Mutating a minibinder against CheW

The target is CheW from Salipiger, a positive regulator of CheA activity, and the binder is a 66-residue minibinder.

Target sequence: MTTDSARMHDTRPHLMFEVADNVVAVSINHVKDVLFEARVTKVPLASKEVYGVLNLRGRIVTAISSRAILKMAPRDPGDDFTAIVVEYHGEDYAVIVDKVIETVDLPDIEREETPRTMDPHWRRMLSGIYKIEDRLLPILDLDQMFSFLDDGIIQVS

Starting design: PRREFERKGFKFIIDYDIDTGEAVLEVRDKNNKELMLHQFDFDPKESLSDIDERIIRLILRLMGLI

Modelled complex:
């Protein structure tokens, strides 16, 4: 076994999913579960980033709209969705996405910084990108996605 | 047991069924209009007052009131 050579080409699994017309990914290290069927209850007065709450194994979990976080148009009511359960600062959250695609292994050495020509909001939400053929695969930064919880954005009167 | 609270002008009603471990959270406005109804499971061994506080604080935070 040649351990030194294998470490120079580390890959990490990522979960690919759709947000509106965009294919993005997140490191699977942060993913605790994927819920293909979830009943979400809307919370009154909540900001658009808060999709609602759901019941997960006996606990109430906050559901976050990935579309709202990325400033995309809201989902049509009644359209199917998937929830990606992640942990942020010791709490579980359900990130509502349009569709989960697959897990993909991505080599660390091929990870690139976000282009300066990319929309500034998107650049803030990403930890990097991968170039796959002629397309970009943006990698979401969970700390940035959930920063609205820490910055008081949801507390606008 | 049925427990009621008023916070920030809203009424929180949490009805626990100790035998099944199921509960229902209801939030109403000051005119007693139902705004939210959510069923959840809870651990009957946990203090109900701890559950009340955790849930009410979560919902108030998501509502932007705390």
């Amino acid at each position: 076994m040649t351990t030194d050579s294998a470490r120079m080409h580390d890959t990490r699994p990522h979960l690919m999913f759709e947000v509106a017309d965009n294919v993005v990914a997140v490191s699977i290290n942060h993913v605790k579960d994927v819920l293909f069927e979830a009943r979400v209850t809307k919370v009154p007065l909540a900001s658009k980033e808060v999709y609602g709450v759901l019941n997960l194994r006996g606990r109430i979990v906050t559901a976050i709209s990935s579309r709202a976080i990325l400033k995309m148009a809201p989902r049509d009511p009644g359209d199917d969705f998937t929830a990606i359960v992640v942990e942020y600062h010791g709490e579980d959250y359900a990130v509502i996405v349009d569709k989960v695609i697959e897990t993909v292994d991505l080599p660390d050495i091929e990870r690139e910084e976000t282009p300066r020509t990319m929309d500034p909001h998107w650049r803030r939400m990403l930890s990097g990108i991968y170039k796959i053929e002629d397309r970009l695969l943006p990698i979401l930064d969970l700390d940035q996605m959930f920063s609205f919880l820490d910055d008081g954005i949801i507390q606008v009167s | 047991p049925r427990r009621e609270f008023e916070r920030k002008g809203f009424k929180f009603i949490i009805d626990y069924d100790i035998d099944t471990g199921e509960a229902v959270l209801e939030v109403r406005d000051k005119n007693n209009k139902e705004l939210m109804l959510h069923q959840f499971d809870f651990d009957p061994k946990e203090s109900l007052s701890d559950i009340d506080e955790r849930i009410i604080r979560l919902i108030l935070r998501l509502m932007g009131l705390i």

The binder rests mainly on its fourth strand and its helix. From the strand, L35 and M36 cover the target's T41, V43 and P44 between them. Binder H38 hydrogen-bonds to target T41 and lies against V53, L54 and I60, while binder D41 hydrogen-bonds to target N55. Binder F40, I55 and L58 gather around target I60. Further along the helix, L62 meets target V43, V50 and T62, and M63 meets target P44 and L45.

All structures and binding effects described here come from computation rather than experiment. Each step mutates the parent sequence, meaning the best design so far, and is compared with it.

1. The variant with R to Y at position 54 and L to M at position 62 is predicted to bind worse. Y54 adds a hydrogen bond to the backbone of target I60, but M62 loses leucine's contact with target V43. The lost packing may outweigh the new bond, though the two mutations cannot be judged separately.

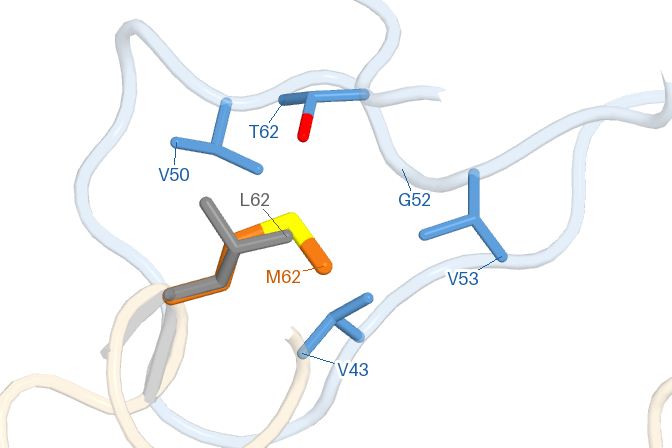
L to M at position 62, with the old side chain gray, the new one orange, and target V43, V50, V53 and T62 blue. Only one of the repeated predictions is pictured each time, with dashes for its possible hydrogen bonds; only those that persist from model to model count as bonds in the text.

2. Changing L to N at position 37, R to V at 54, R to M at 61 and G to V at 64 gives far worse expected binding. The original residues had little or no contact with the target, and the variant cannot be placed reliably, so contacts offer no explanation.

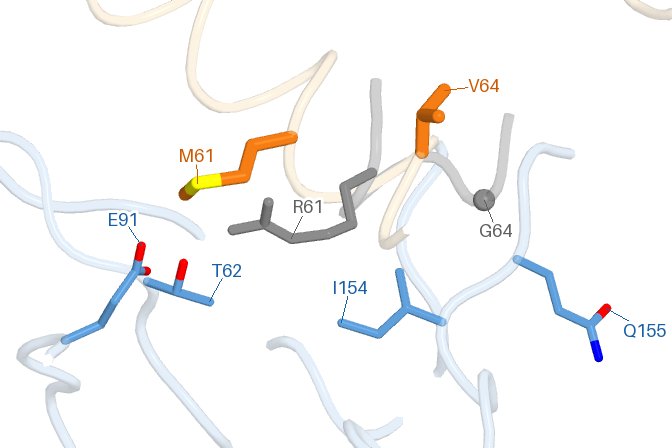
R to M at position 61 and G to V at 64, near target E91, I154 and Q155.

3. L to I at position 35 yields a looser binder in the prediction. Both side chains touch target P44, so the contacts do not show why. Isoleucine branches closer to the backbone and may fit the proline ring less well.

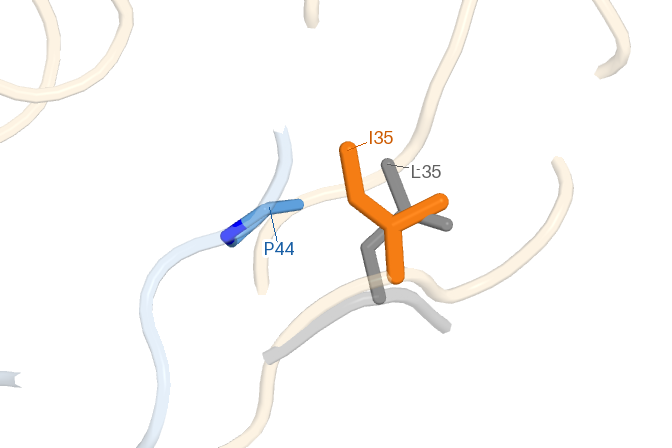
L to I at position 35, beside target P44.

4. With L to W at position 35, H to Y at 38, L to I at 62 and M to W at 63, modelled binding is far worse. All four original residues lay against the target, and no dependable binding arrangement remains. The two bulky tryptophans may crowd target P44, but any of the mutations could contribute.

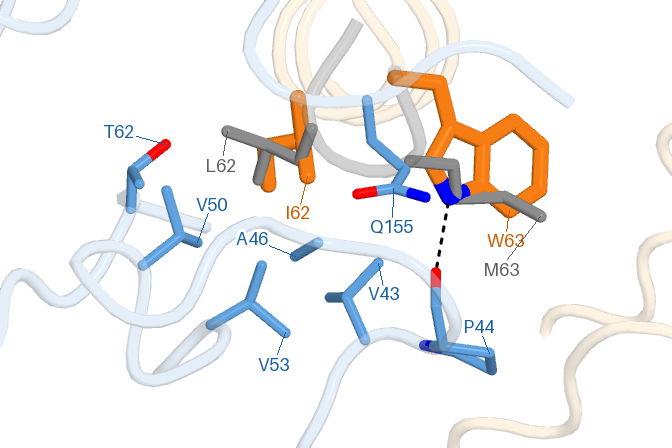
L to I at position 62 and M to W at 63, with target V43, P44, V50 and T62.

5. The variant with Q to H at position 39 and L to V at 58 is expected to bind more strongly, and becomes the parent sequence. Position 39 still grazes target N55, and 58 still meets target I60. The gain may come from their neighbours: binder D41 adds a backbone hydrogen bond to target N55 and binder I59 reaches target V53, although binder H38 and F40 leave I60.

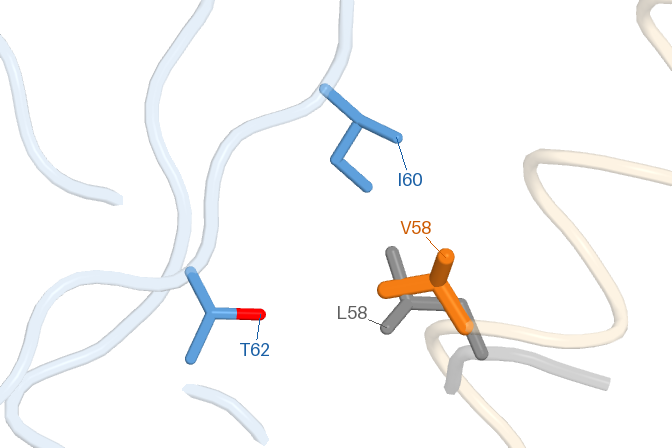
L to V at position 58, near target I60 and T62.

6. As for V to E at position 58 with I to V at 59, predicted binding ends up worse. E58 keeps target I60 and hydrogen-bonds to T62. However, I59 lay against target V43, V53 and I60, whereas valine only brushes V43. A new polar bond seems a poor trade for hydrophobic contact.

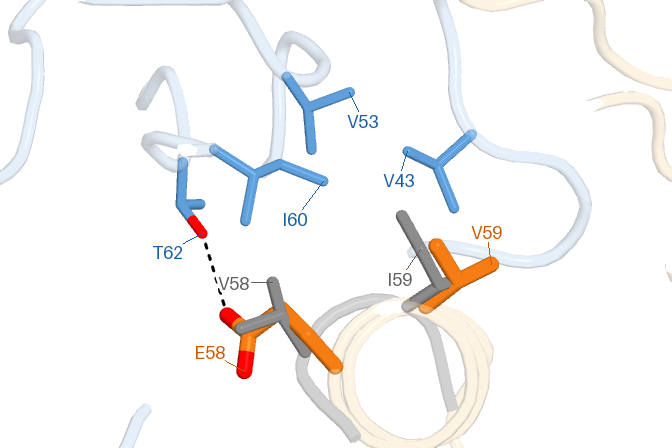
V to E at position 58 and I to V at 59, with target V43, V53, I60 and T62.

7. The variant with H to A at position 38 and R to D at 57 is computed to bind worse. Alanine still touches target T41 but gives up the hydrogen bond to it, along with the V53 and L54 contacts. Position 57 has no lasting contact either way, making the smaller side chain at 38 the likelier cause.

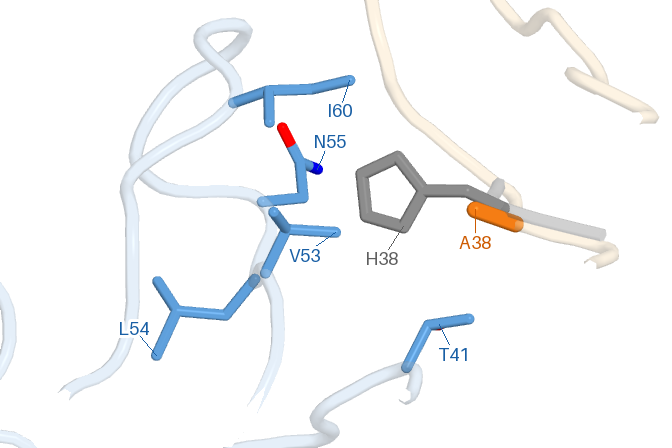
H to A at position 38, facing target T41, V53 and L54.

8. The L to F variant at position 62 binds far worse, according to the prediction. Leucine nestled among target V43, V50 and T62, while the variant has no trustworthy placement. The site is probably too tight for a rigid aromatic ring.

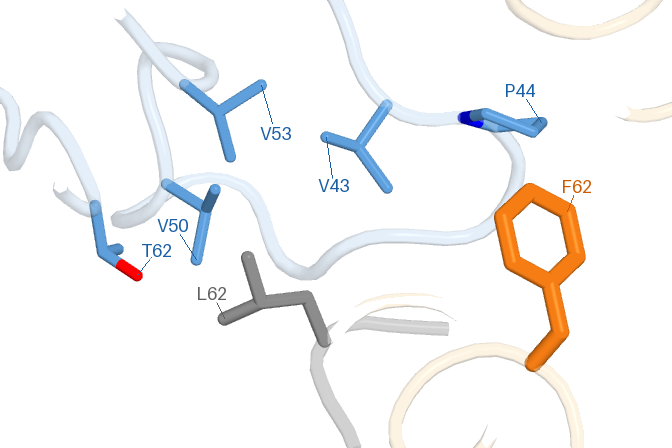
L to F at position 62, overlaid on the earlier design's pose, with target V43, V50 and T62.

9. H to F at position 38 yields a tighter predicted binder, the new parent sequence. Phenylalanine gives up the hydrogen bond to target T41, yet keeps contact with T41, V53 and L54 and adds N55 and I60. This largely nonpolar patch appears to reward a hydrophobic ring more than that bond.

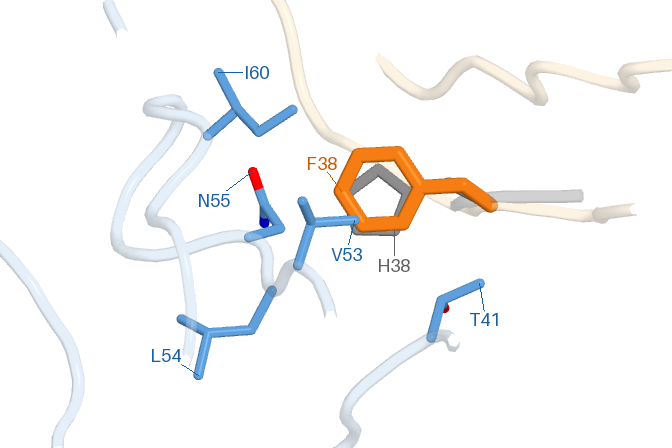
H to F at position 38, among target T41, V53, L54, N55 and I60.

10. With E to Q at position 34, L to E at 37, D to N at 43 and V to L at 58, modelled binding improves, and all four enter the parent sequence. Valine had come to touch target I60 only lightly; the restored leucine sits against it, as binder F40 does again. The other three positions make little or no contact, so packing around I60 is a plausible cause, though it is not isolated.

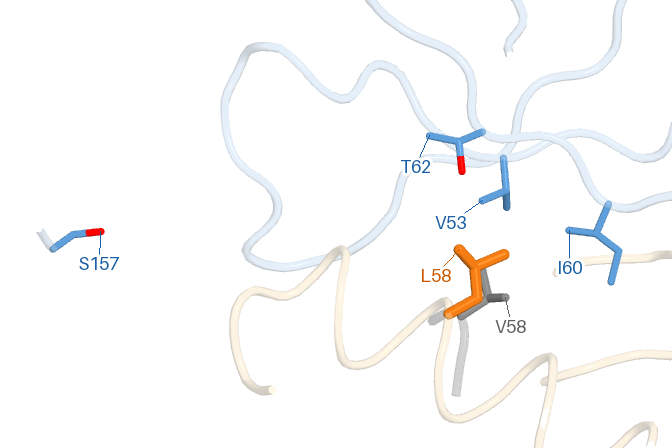
V to L at position 58, with target V53, I60 and T62.

11. The variant with E to H at position 37 and M to A at 63 is expected to bind less strongly. Position 37 skims target T41 either way. Methionine covered target P44 and L45, which alanine scarcely reaches, and a new contact from binder L65 to L45 apparently fails to compensate.

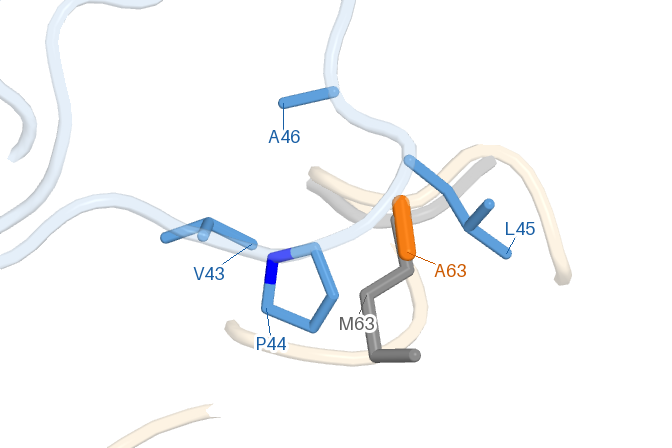
M to A at position 63, beside target V43, P44, L45 and A46.

12. After D to S at position 15, D to S at 41, I to T at 51 and M to L at 63, predicted binding ends up far worse. S41 keeps the hydrogen bonds to target N55 but not the packing, and L63 trades target P44 for V43. Binder L35 and I59 also lose contacts. Positions 15 and 51 do not engage the target, though they could affect the binder's fold.

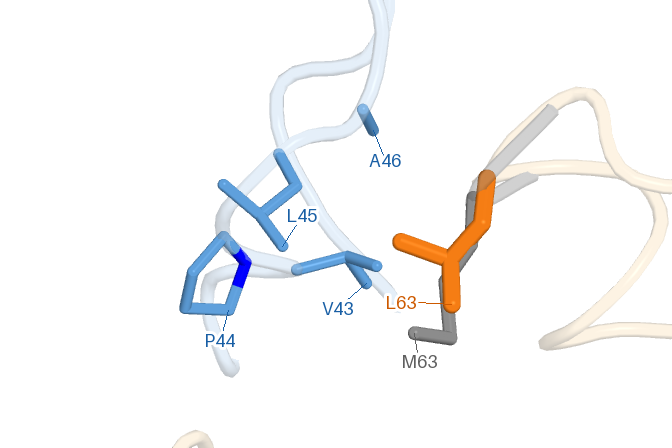
M to L at position 63, with target V43, P44 and L45.

13. The variant with F to H at position 40 and L to S at 62 is computed to bind far worse. H40 preserves the contacts with target N55 and I60, whereas S62 keeps target V43 but loses V50 and T62. Small, polar serine probably leaves leucine's site underfilled.

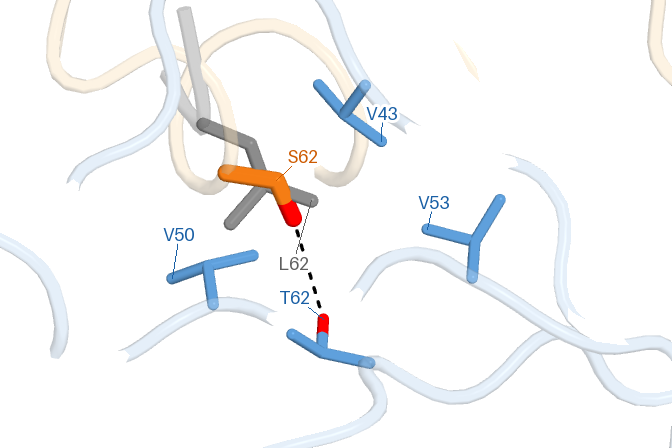
L to S at position 62, facing target V43, V50 and T62.

14. The F to P variant at position 38 binds far worse in the model. Of phenylalanine's broad footprint only target T41 remains, and binder I59 loses target V43 and V53. Proline also lacks a backbone NH and may distort the strand.

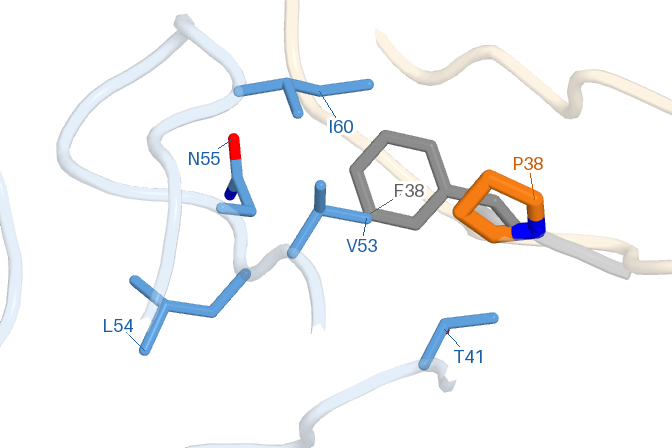
F to P at position 38, with target T41, V53, L54, N55 and I60.

15. M to Y at position 63 yields a far looser predicted binder. Tyrosine retains target P44 and L45, adds V43 and hydrogen-bonds to the P44 backbone. However, binder L35, M36 and I59 each lose contact elsewhere, suggesting that the large ring props the surfaces apart.

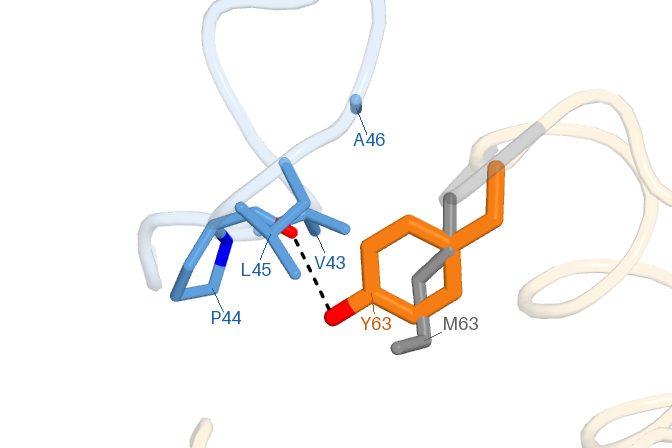
M to Y at position 63, beside target V43, P44 and L45.

16. With P to M at position 1, F to A at 38, K to D at 45 and S to D at 47, modelled binding is far worse. Only position 38 steadily contacts the target, and alanine there keeps target T41 while losing V53, L54, N55 and I60. Removing the ring is the likeliest cause.

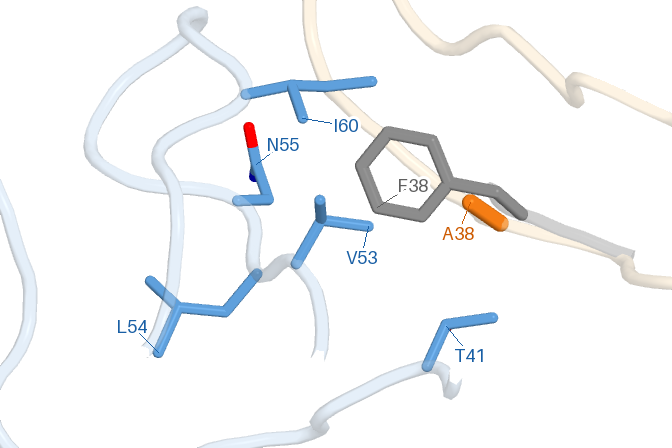
F to A at position 38, facing target T41, V53, L54, N55 and I60.

17. The variant with M to P at position 36, F to Y at 38, D to E at 41 and I to V at 55 is expected to bind far less strongly. P36 loses target V43 and P44. Y38 hydrogen-bonds to the backbone of target K42 and leaves L54, N55 and I60. E41 exchanges target N55 for G58, and V55 hardly reaches target I60. The damage is too widespread to assign to one mutation.

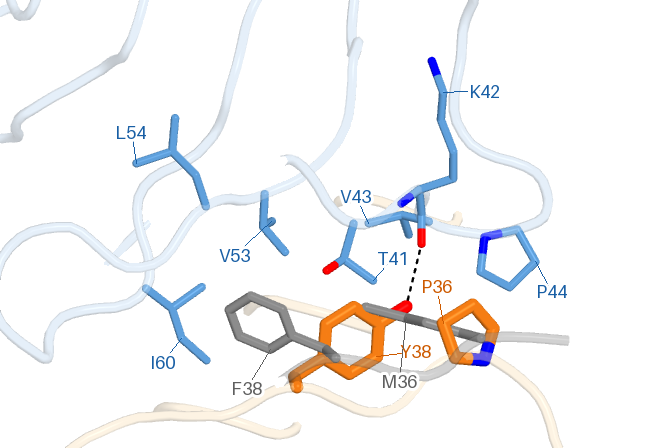
F to Y at position 38 and M to P at 36, with target T41, K42, V43, P44 and V53.

The best design is the one from step 10, predicted to bind far better than the start. It carries E to Q at position 34, L to E at 37, H to F at 38, Q to H at 39 and D to N at 43, with leucine back at 58.

Final design: PRREFERKGFKFIIDYDIDTGEAVLEVRDKNNKQLMEFHFDFNPKESLSDIDERIIRLILRLMGLI

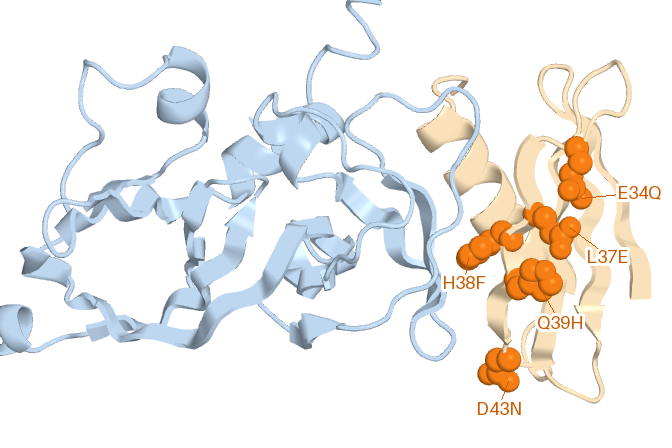
The final complex, with the target pale blue, the binder pale orange and side chains that differ from the start as orange spheres.

The predictions favor a closely fitted hydrophobic face over target V43, V53 and I60 and the neighbouring P44 and L45. On the binder, phenylalanine is preferred at 38, where it improves on histidine by itself. Leucine suits 62, and flexible methionine suits 63 better than a bulky tyrosine. Binder F10, L35 and M36 help cover the target loop, while binder F40, I55, L58 and I59 supply nonpolar contact around target I60 and V53. Binder D41 provides the polar anchor to target N55.

The predictions disfavor proline in the binder's contacting strand, aromatic rings at 62 or 63, and isoleucine at 35. Smaller side chains at 38, 59, 62 and 63 also look unfavorable, although that evidence comes mostly from combined mutations. They also argue against gaining a hydrogen bond at the expense of nearby hydrophobic packing.